Minibinder variants against bacterial L-fucose mutarotase

The starting design is a 94-residue minibinder that lays its second and third helices against bacterial L-fucose mutarotase.

Starting design: HYFHHYRPGDLTHEDALRILRELEPIATPEYKPYVRKMMPIVEKDERERRAELGADGARVSPDFFYLYDAIVTAVERDIRKQRREDRRHRHHHQ

Target: MLINVDPLLSPDILSTLRSMGHGDRLVLSDANFPSYSHNSTLHRMDGLNINQAAKAILSVFPLDSFIAEPVLRMEIDGKPDEINEVHQDLINTVKNISGNNWKVGSIERQKFYAEAKKAFAVITTSDTRPYGCFIFIKGVLKPDGSVWIV

Predicted structure:
């Protein structure tokens, strides 16, 4: 194990997160999300829900301050402004782990699928709650290890 | 282009801005805003460093160079990715 690294982050997940550059997109998905083997690297966090997976990832993953909404939730079809339980849990996790300054936006489901095809990687979970899919956009650390906020 | 040939002490704010202006028209739609947003950040760093260091403030600090290089590297990587995808589509449709 590594000092200050969540043990839920496998070596392959750590390699992927470390390899992502500024502005690269990471998808975190529920159990129903269709995986695209030709699109990007796929990882599985089997047995975890969105709350557990997001906490572990965000503990080492800097969010992008160049974008107003560096976290995007998948919209509920026909109800784009509605927040469900898994959405609220993710919003709370961002606030608790990454801080109060990071806004969570939304993206329509078909546009989400298009973004997922271009994403650097997809991490799937066992969360069965519907529309439990998110995009994280990676930021930059300063030399002192703090997140660069512009 | 010359972005990867500079050591941290050798890059001027003028050269940094020139590189960004060269990148903007060829950056993908996803990365054009990153290039545009970086330009005033470079200008602000120059103003602050010149206020502190006079003529010696025309060069970026090592810490600022690190941040600047991270963005330029990401933009260049994305441009190369898009060019590979464009060649693949042309090749498969002929």

Binder residues Tyr34, Lys37, Met38, Ile41 and Ile71 gather around the target's Phe66. The binder's Tyr31 hydrogen-bonds to the backbone of target His22, Tyr34 hydrogen-bonds to target Asp64, and Glu30 forms a salt bridge with target Lys118. Helix 3 also covers the target's His22, Val140, Pro143 and Trp148.

Nothing here is measured: the structures are predictions, and every outcome is inferred from them. Each step mutates the reference, the best binder so far.

1. Lys37Leu with Tyr66Ile ranks worse than the starting design. In the reference, Lys37 rests against target Phe66 and the binder's Tyr66 against target Pro143. Both replacements are hydrophobic, yet the variant cannot be placed reliably on the target, and neither mutation can be blamed separately.

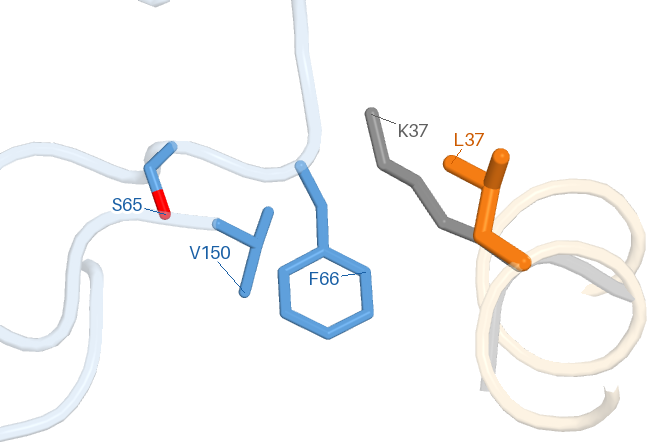
Lys37Leu, overlaid on the reference pose near target Ser65, Phe66 and Val150, with the old side chain gray, the new one orange and target residues blue. Here and below, any dashes link polar atoms that lie close in one sampled model; some don't hold up in repeat predictions, and the text doesn't count them.

2. Arg77Val is predicted to impair binding. Arg77, on helix 3, only grazes target Ser19 and Gly21, but with valine the binding mode becomes uncertain. A long polar side chain may suit this edge of the site more than its light contacts suggest.

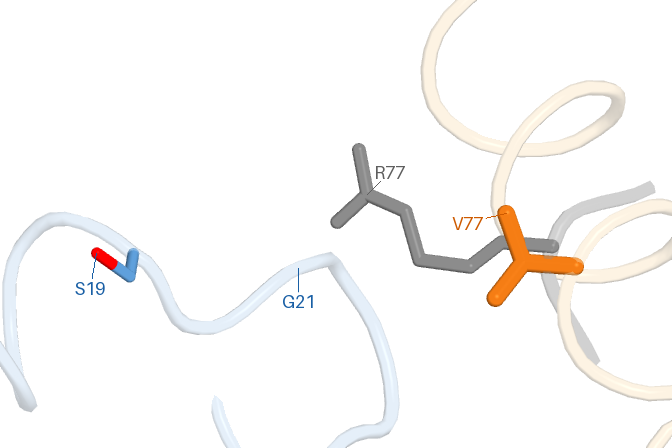
Arg77Val beside target Ser19 and Gly21.

3. Lys37Val, made alone, underperforms in silico and yields no dependable complex. Lysine's long aliphatic stem can lie along the ring of target Phe66 while its charged tip stays in water. Valine is shorter and less suited to a helix, and either property could explain the loss.

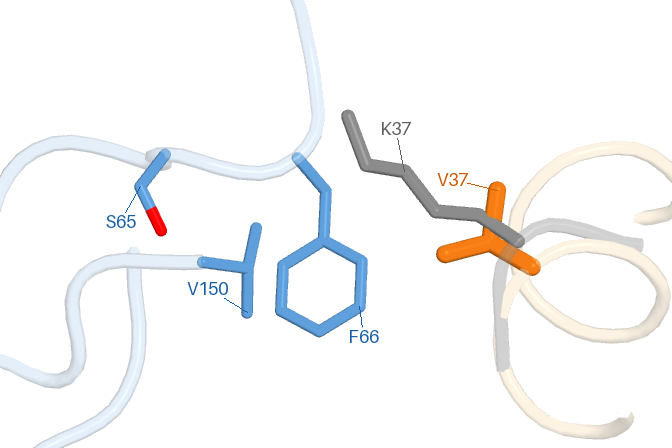
Lys37Val near target Ser65, Phe66 and Val150.

4. Glu30Arg with Arg59Phe is predicted to improve binding, and both enter the reference. Loop residue 30 trades its salt bridge with target Lys118 for one with target Glu115, and lies against target Arg25 despite their shared charge. Position 59 makes no lasting target contact in either form. The new pairing is thus the likelier cause, though it is not tested alone.

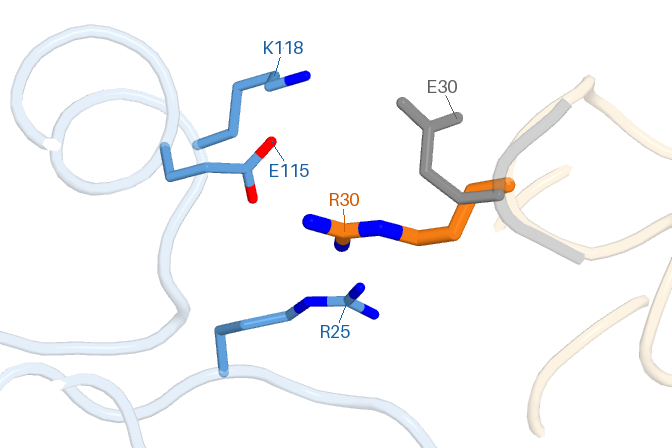
Glu30Arg among target Arg25, Glu115 and Lys118.

5. Tyr31Asn with Asp63Phe ranks far worse. Tyr31 supplies the hydrogen bond to the backbone of target His22, which asparagine is probably too short to reach. Asp63 sits against target Pro143 and Trp148, where a phenyl ring may crowd. The modelled complex is too uncertain to check either idea.

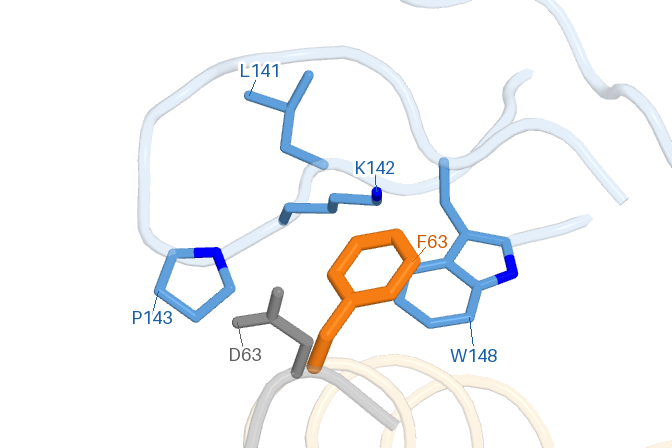
Asp63Phe, overlaid on the reference pose, near target Lys142, Pro143 and Trp148.

6. Lys37Leu with Ala70Leu gives a much poorer predicted binder, with no well-defined placement. Besides replacing the lysine on target Phe66, it enlarges the small helix 3 residue facing target Val140. Leucine may not fit there, but the two effects are confounded.

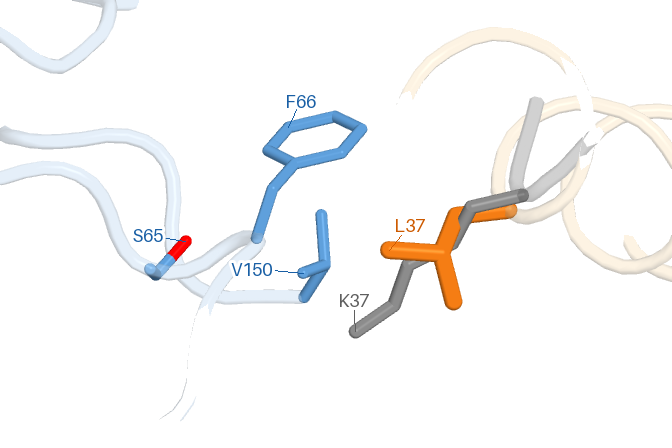
Lys37Leu beside target Ser65, Phe66 and Val150.

7. Asp63Asn is predicted to be harmless, ranking about level, so the reference keeps Asp63. Asparagine has nearly the same shape and meets target Pro143 and Trp148 just as aspartate does. In this pose, the charge seems to matter little.

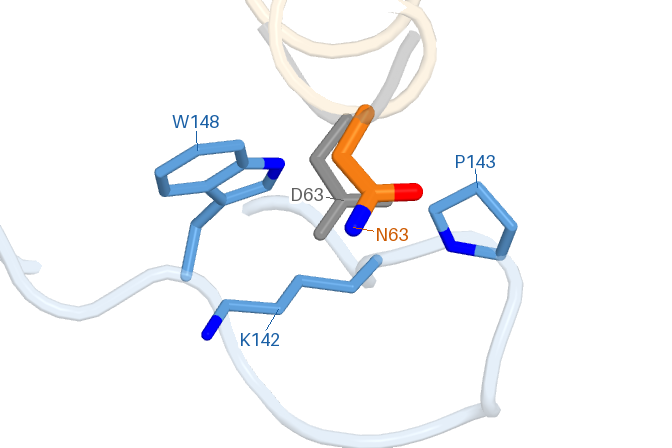
Asp63Asn with target Lys142, Pro143 and Trp148.

8. Ile71Trp is predicted to impair binding severely. Isoleucine contacts target His22 and Phe66, whereas tryptophan leaves Phe66, hydrogen-bonds to His22 and leans on target Trp148. The binder shifts, and its Arg30 loses target Glu115 and Arg25. The indole appears too large for the original arrangement.

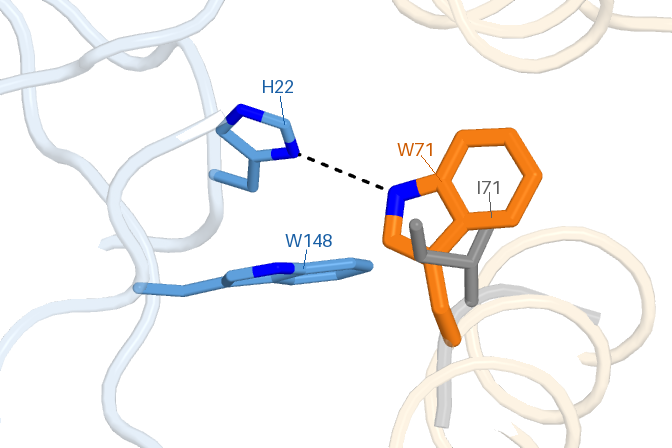
Ile71Trp near target His22 and Trp148, with the old binder overlaid on the new pose.

9. Phe64Val with Ala70Gln ranks worse. Valine meets target Trp148 more fully than phenylalanine does, glutamine stays on target Val140, and the binder's Tyr66 gains target Leu141. These contacts do not explain the drop, though a polar amide on a hydrophobic patch could carry a cost.

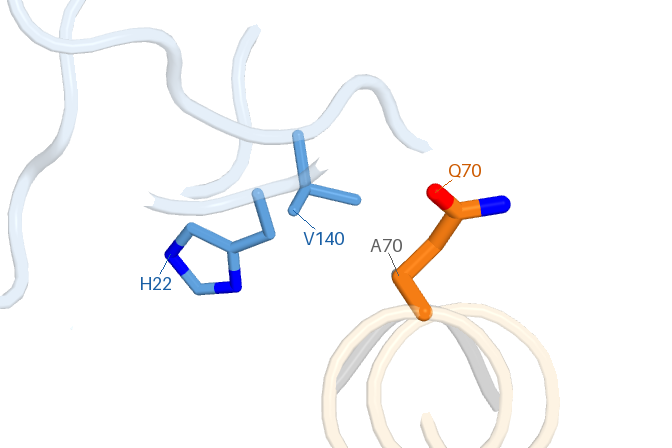
Ala70Gln beside target His22 and Val140.

10. Phe64Ile with Leu67Trp underperforms badly in silico, and no credible pose emerges. Phe64 only brushes target Trp148, while Leu67 nestles among target Phe66, Val140 and Trp148. Overfilling that hydrophobic space is a plausible cause, but the tryptophan is not tested by itself.

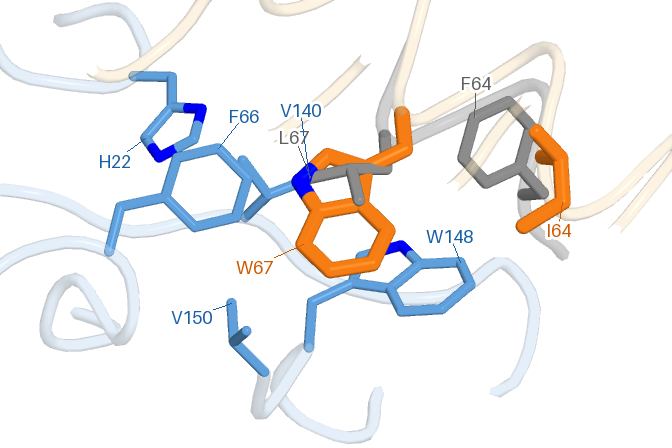
Leu67Trp and Phe64Ile with target Phe66, Val140 and Trp148.

11. Lys37Tyr with Arg77Gln is predicted to be very harmful, leaving the binder's placement unresolved. In the current reference, Arg77 forms a salt bridge with target Asp24, which neutral glutamine cannot reproduce. Tyrosine replaces the flexible lysine on target Phe66 with a rigid ring. Both changes may contribute.

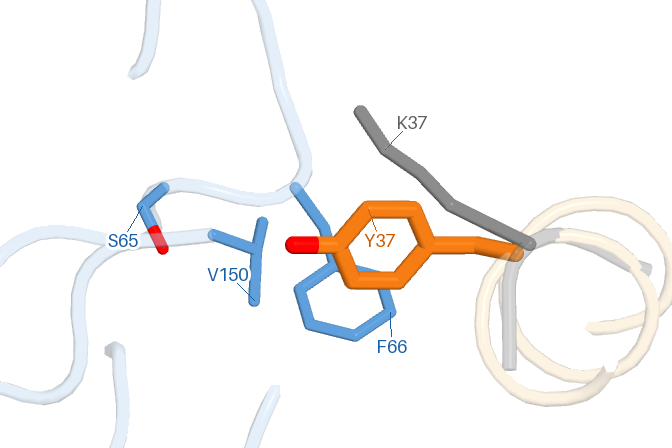
Lys37Tyr, overlaid on the reference pose, near target Ser65, Phe66 and Val150.

12. Asp15Glu with Ala70Ser leaves the ranking essentially unchanged and is not carried forward. Position 15, on helix 1, has no persistent target contact before or after. Serine keeps alanine's contact with target Val140, suggesting that a small side chain is tolerated here even when polar.

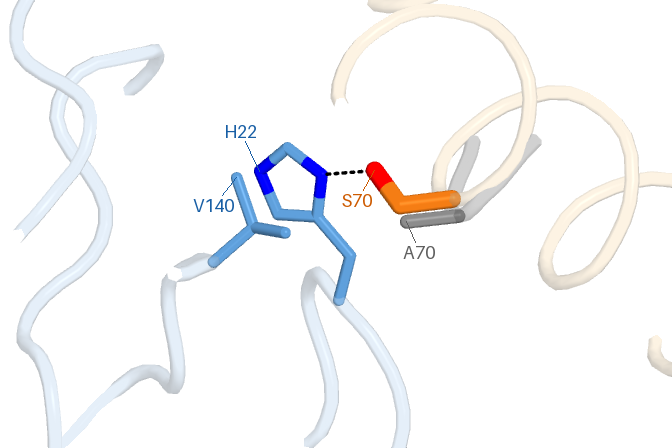
Ala70Ser beside target His22 and Val140.

13. Ile71Leu outperforms the reference in silico and is kept. Leucine holds the contact with target Phe66 and gives up the one with target His22, so the gain is not evident from its contacts. It has isoleucine's volume but favors helices more, and may sit more comfortably against the ring.

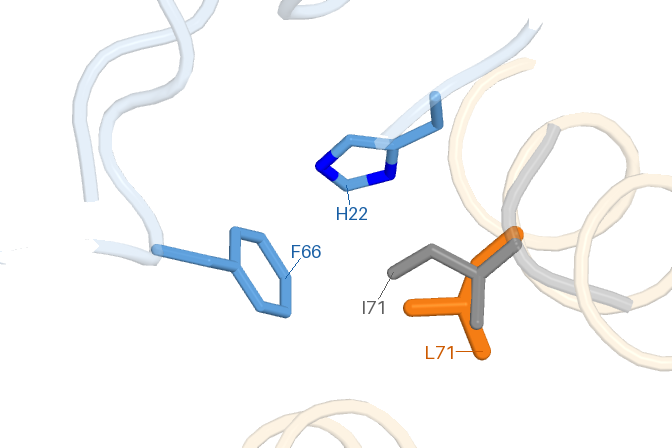
Ile71Leu with target His22 and Phe66.

14. Leu67Phe makes a poorer predicted binder. Leu67 now touches target Lys142 and Trp148, while phenylalanine spreads over target Phe66, Val140, Trp148 and Val150. However, the binder's Met38 and Ile41 lose target Trp148, and its Leu71 loses target Phe66. The larger ring seems to gain contacts at its neighbors' expense.

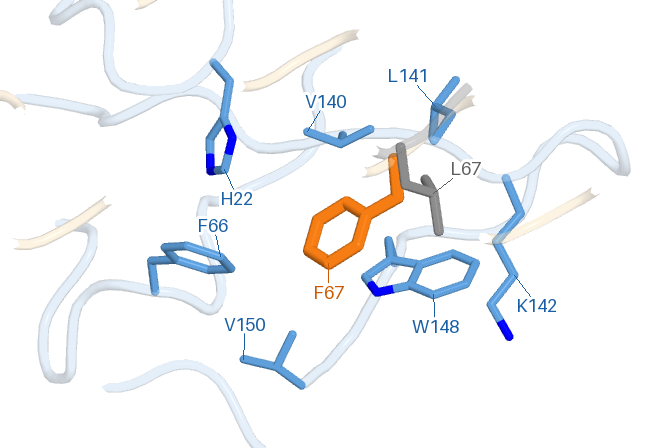
Leu67Phe among target Phe66, Val140, Lys142, Trp148 and Val150.

15. Tyr31Leu with Lys37Gly ranks far worse, without a trustworthy model of the complex. Tyr31 lies against target His22 and Gly23, and leucine lacks the hydroxyl for its hydrogen bond to the His22 backbone. Glycine removes the side chain covering target Phe66 and may also loosen helix 2.

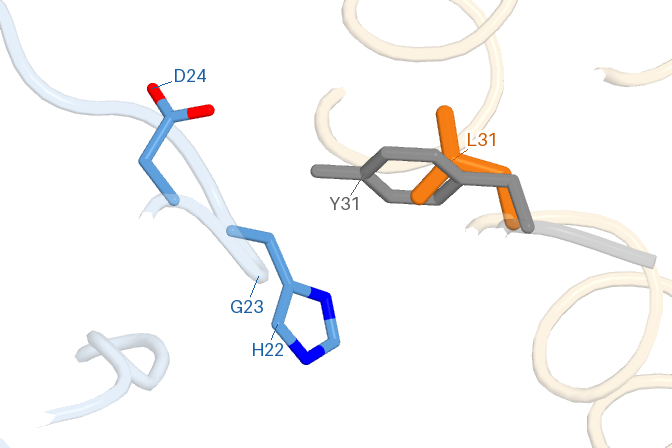
Tyr31Leu, overlaid on the reference pose, near target His22, Gly23 and Asp24.

16. Pro62Glu with Phe64Val is predicted to be helpful, and the pair joins the reference. Neither old residue holds a stable target contact, but Glu62 reaches target Pro143 and Val64 reaches target Trp148. Between them, Asp63 leaves target Pro143, gaining a salt bridge with target Lys142 and a backbone hydrogen bond with target Trp148. The binder's Met38 and Ile41 lose that tryptophan. Since Phe64Val also appears in step 9, the benefit may depend on its partner mutation or on the changed reference.

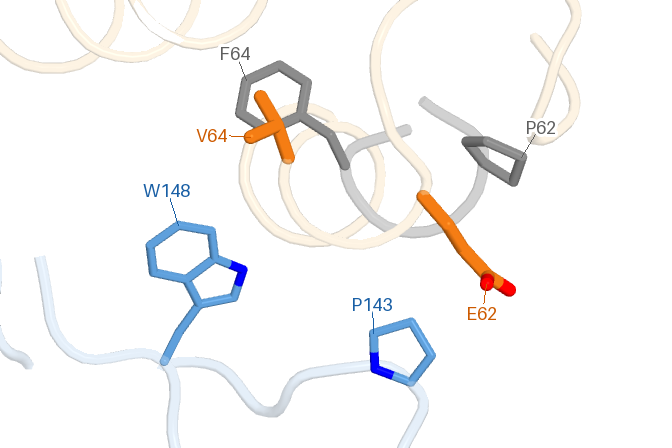
Phe64Val and Pro62Glu beside target Pro143 and Trp148.

17. Lys37Met with Val64Leu is predicted to impair binding. Methionine preserves the contact with target Phe66, but Leu64 only skims target Trp148. The binder's Asp63 also stops resting on that tryptophan, and its Leu71 loses target Phe66. The looser fit could stem from either mutation.

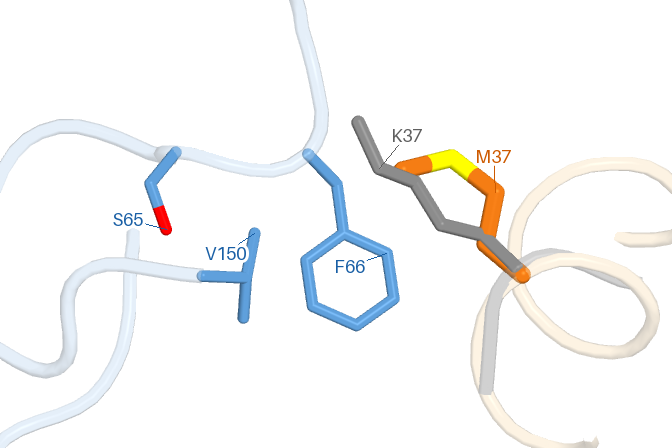
Lys37Met near target Ser65, Phe66 and Val150.

The best design overall is the reference from step 16, carrying Glu30Arg, Arg59Phe, Pro62Glu, Phe64Val and Ile71Leu. It ranks far better than the start, and its interface is predicted with confidence.

Final design: HYFHHYRPGDLTHEDALRILRELEPIATPRYKPYVRKMMPIVEKDERERRAELGADGAFVSEDVFYLYDALVTAVERDIRKQRREDRRHRHHHQ

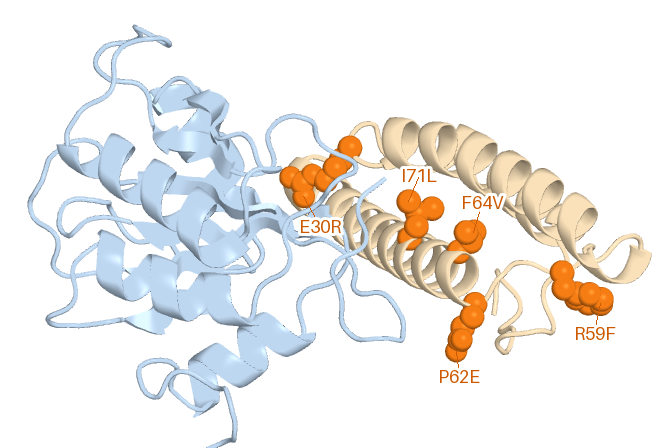
The final complex, with the target pale blue, the binder pale orange and side chains that differ from the start as orange spheres.

Against this target, the predictions favor medium-sized aliphatic side chains over the hydrophobic surface formed by its Phe66, Val140, Trp148 and Val150. The binder supplies Ile41, Val64, Leu67 and Leu71, with a small residue at 70. Its Tyr31 and Tyr34 add hydrogen bonds to target His22 and Asp64. Lysine is preferred at binder position 37, where every variant replacing it ranks lower, although only valine is tested alone.

Around that core, the favored design pairs binder Arg30, Asp63 and Arg77 with target Glu115, Lys142 and Asp24, respectively, and sets binder Glu62 and Tyr66 against target Pro143. The predictions disfavor aromatic rings at binder positions 67 and 71 and a shorter, uncharged residue at 77. On the weaker evidence of paired mutations, they also disfavor enlarging position 70 beyond serine or giving up Tyr31.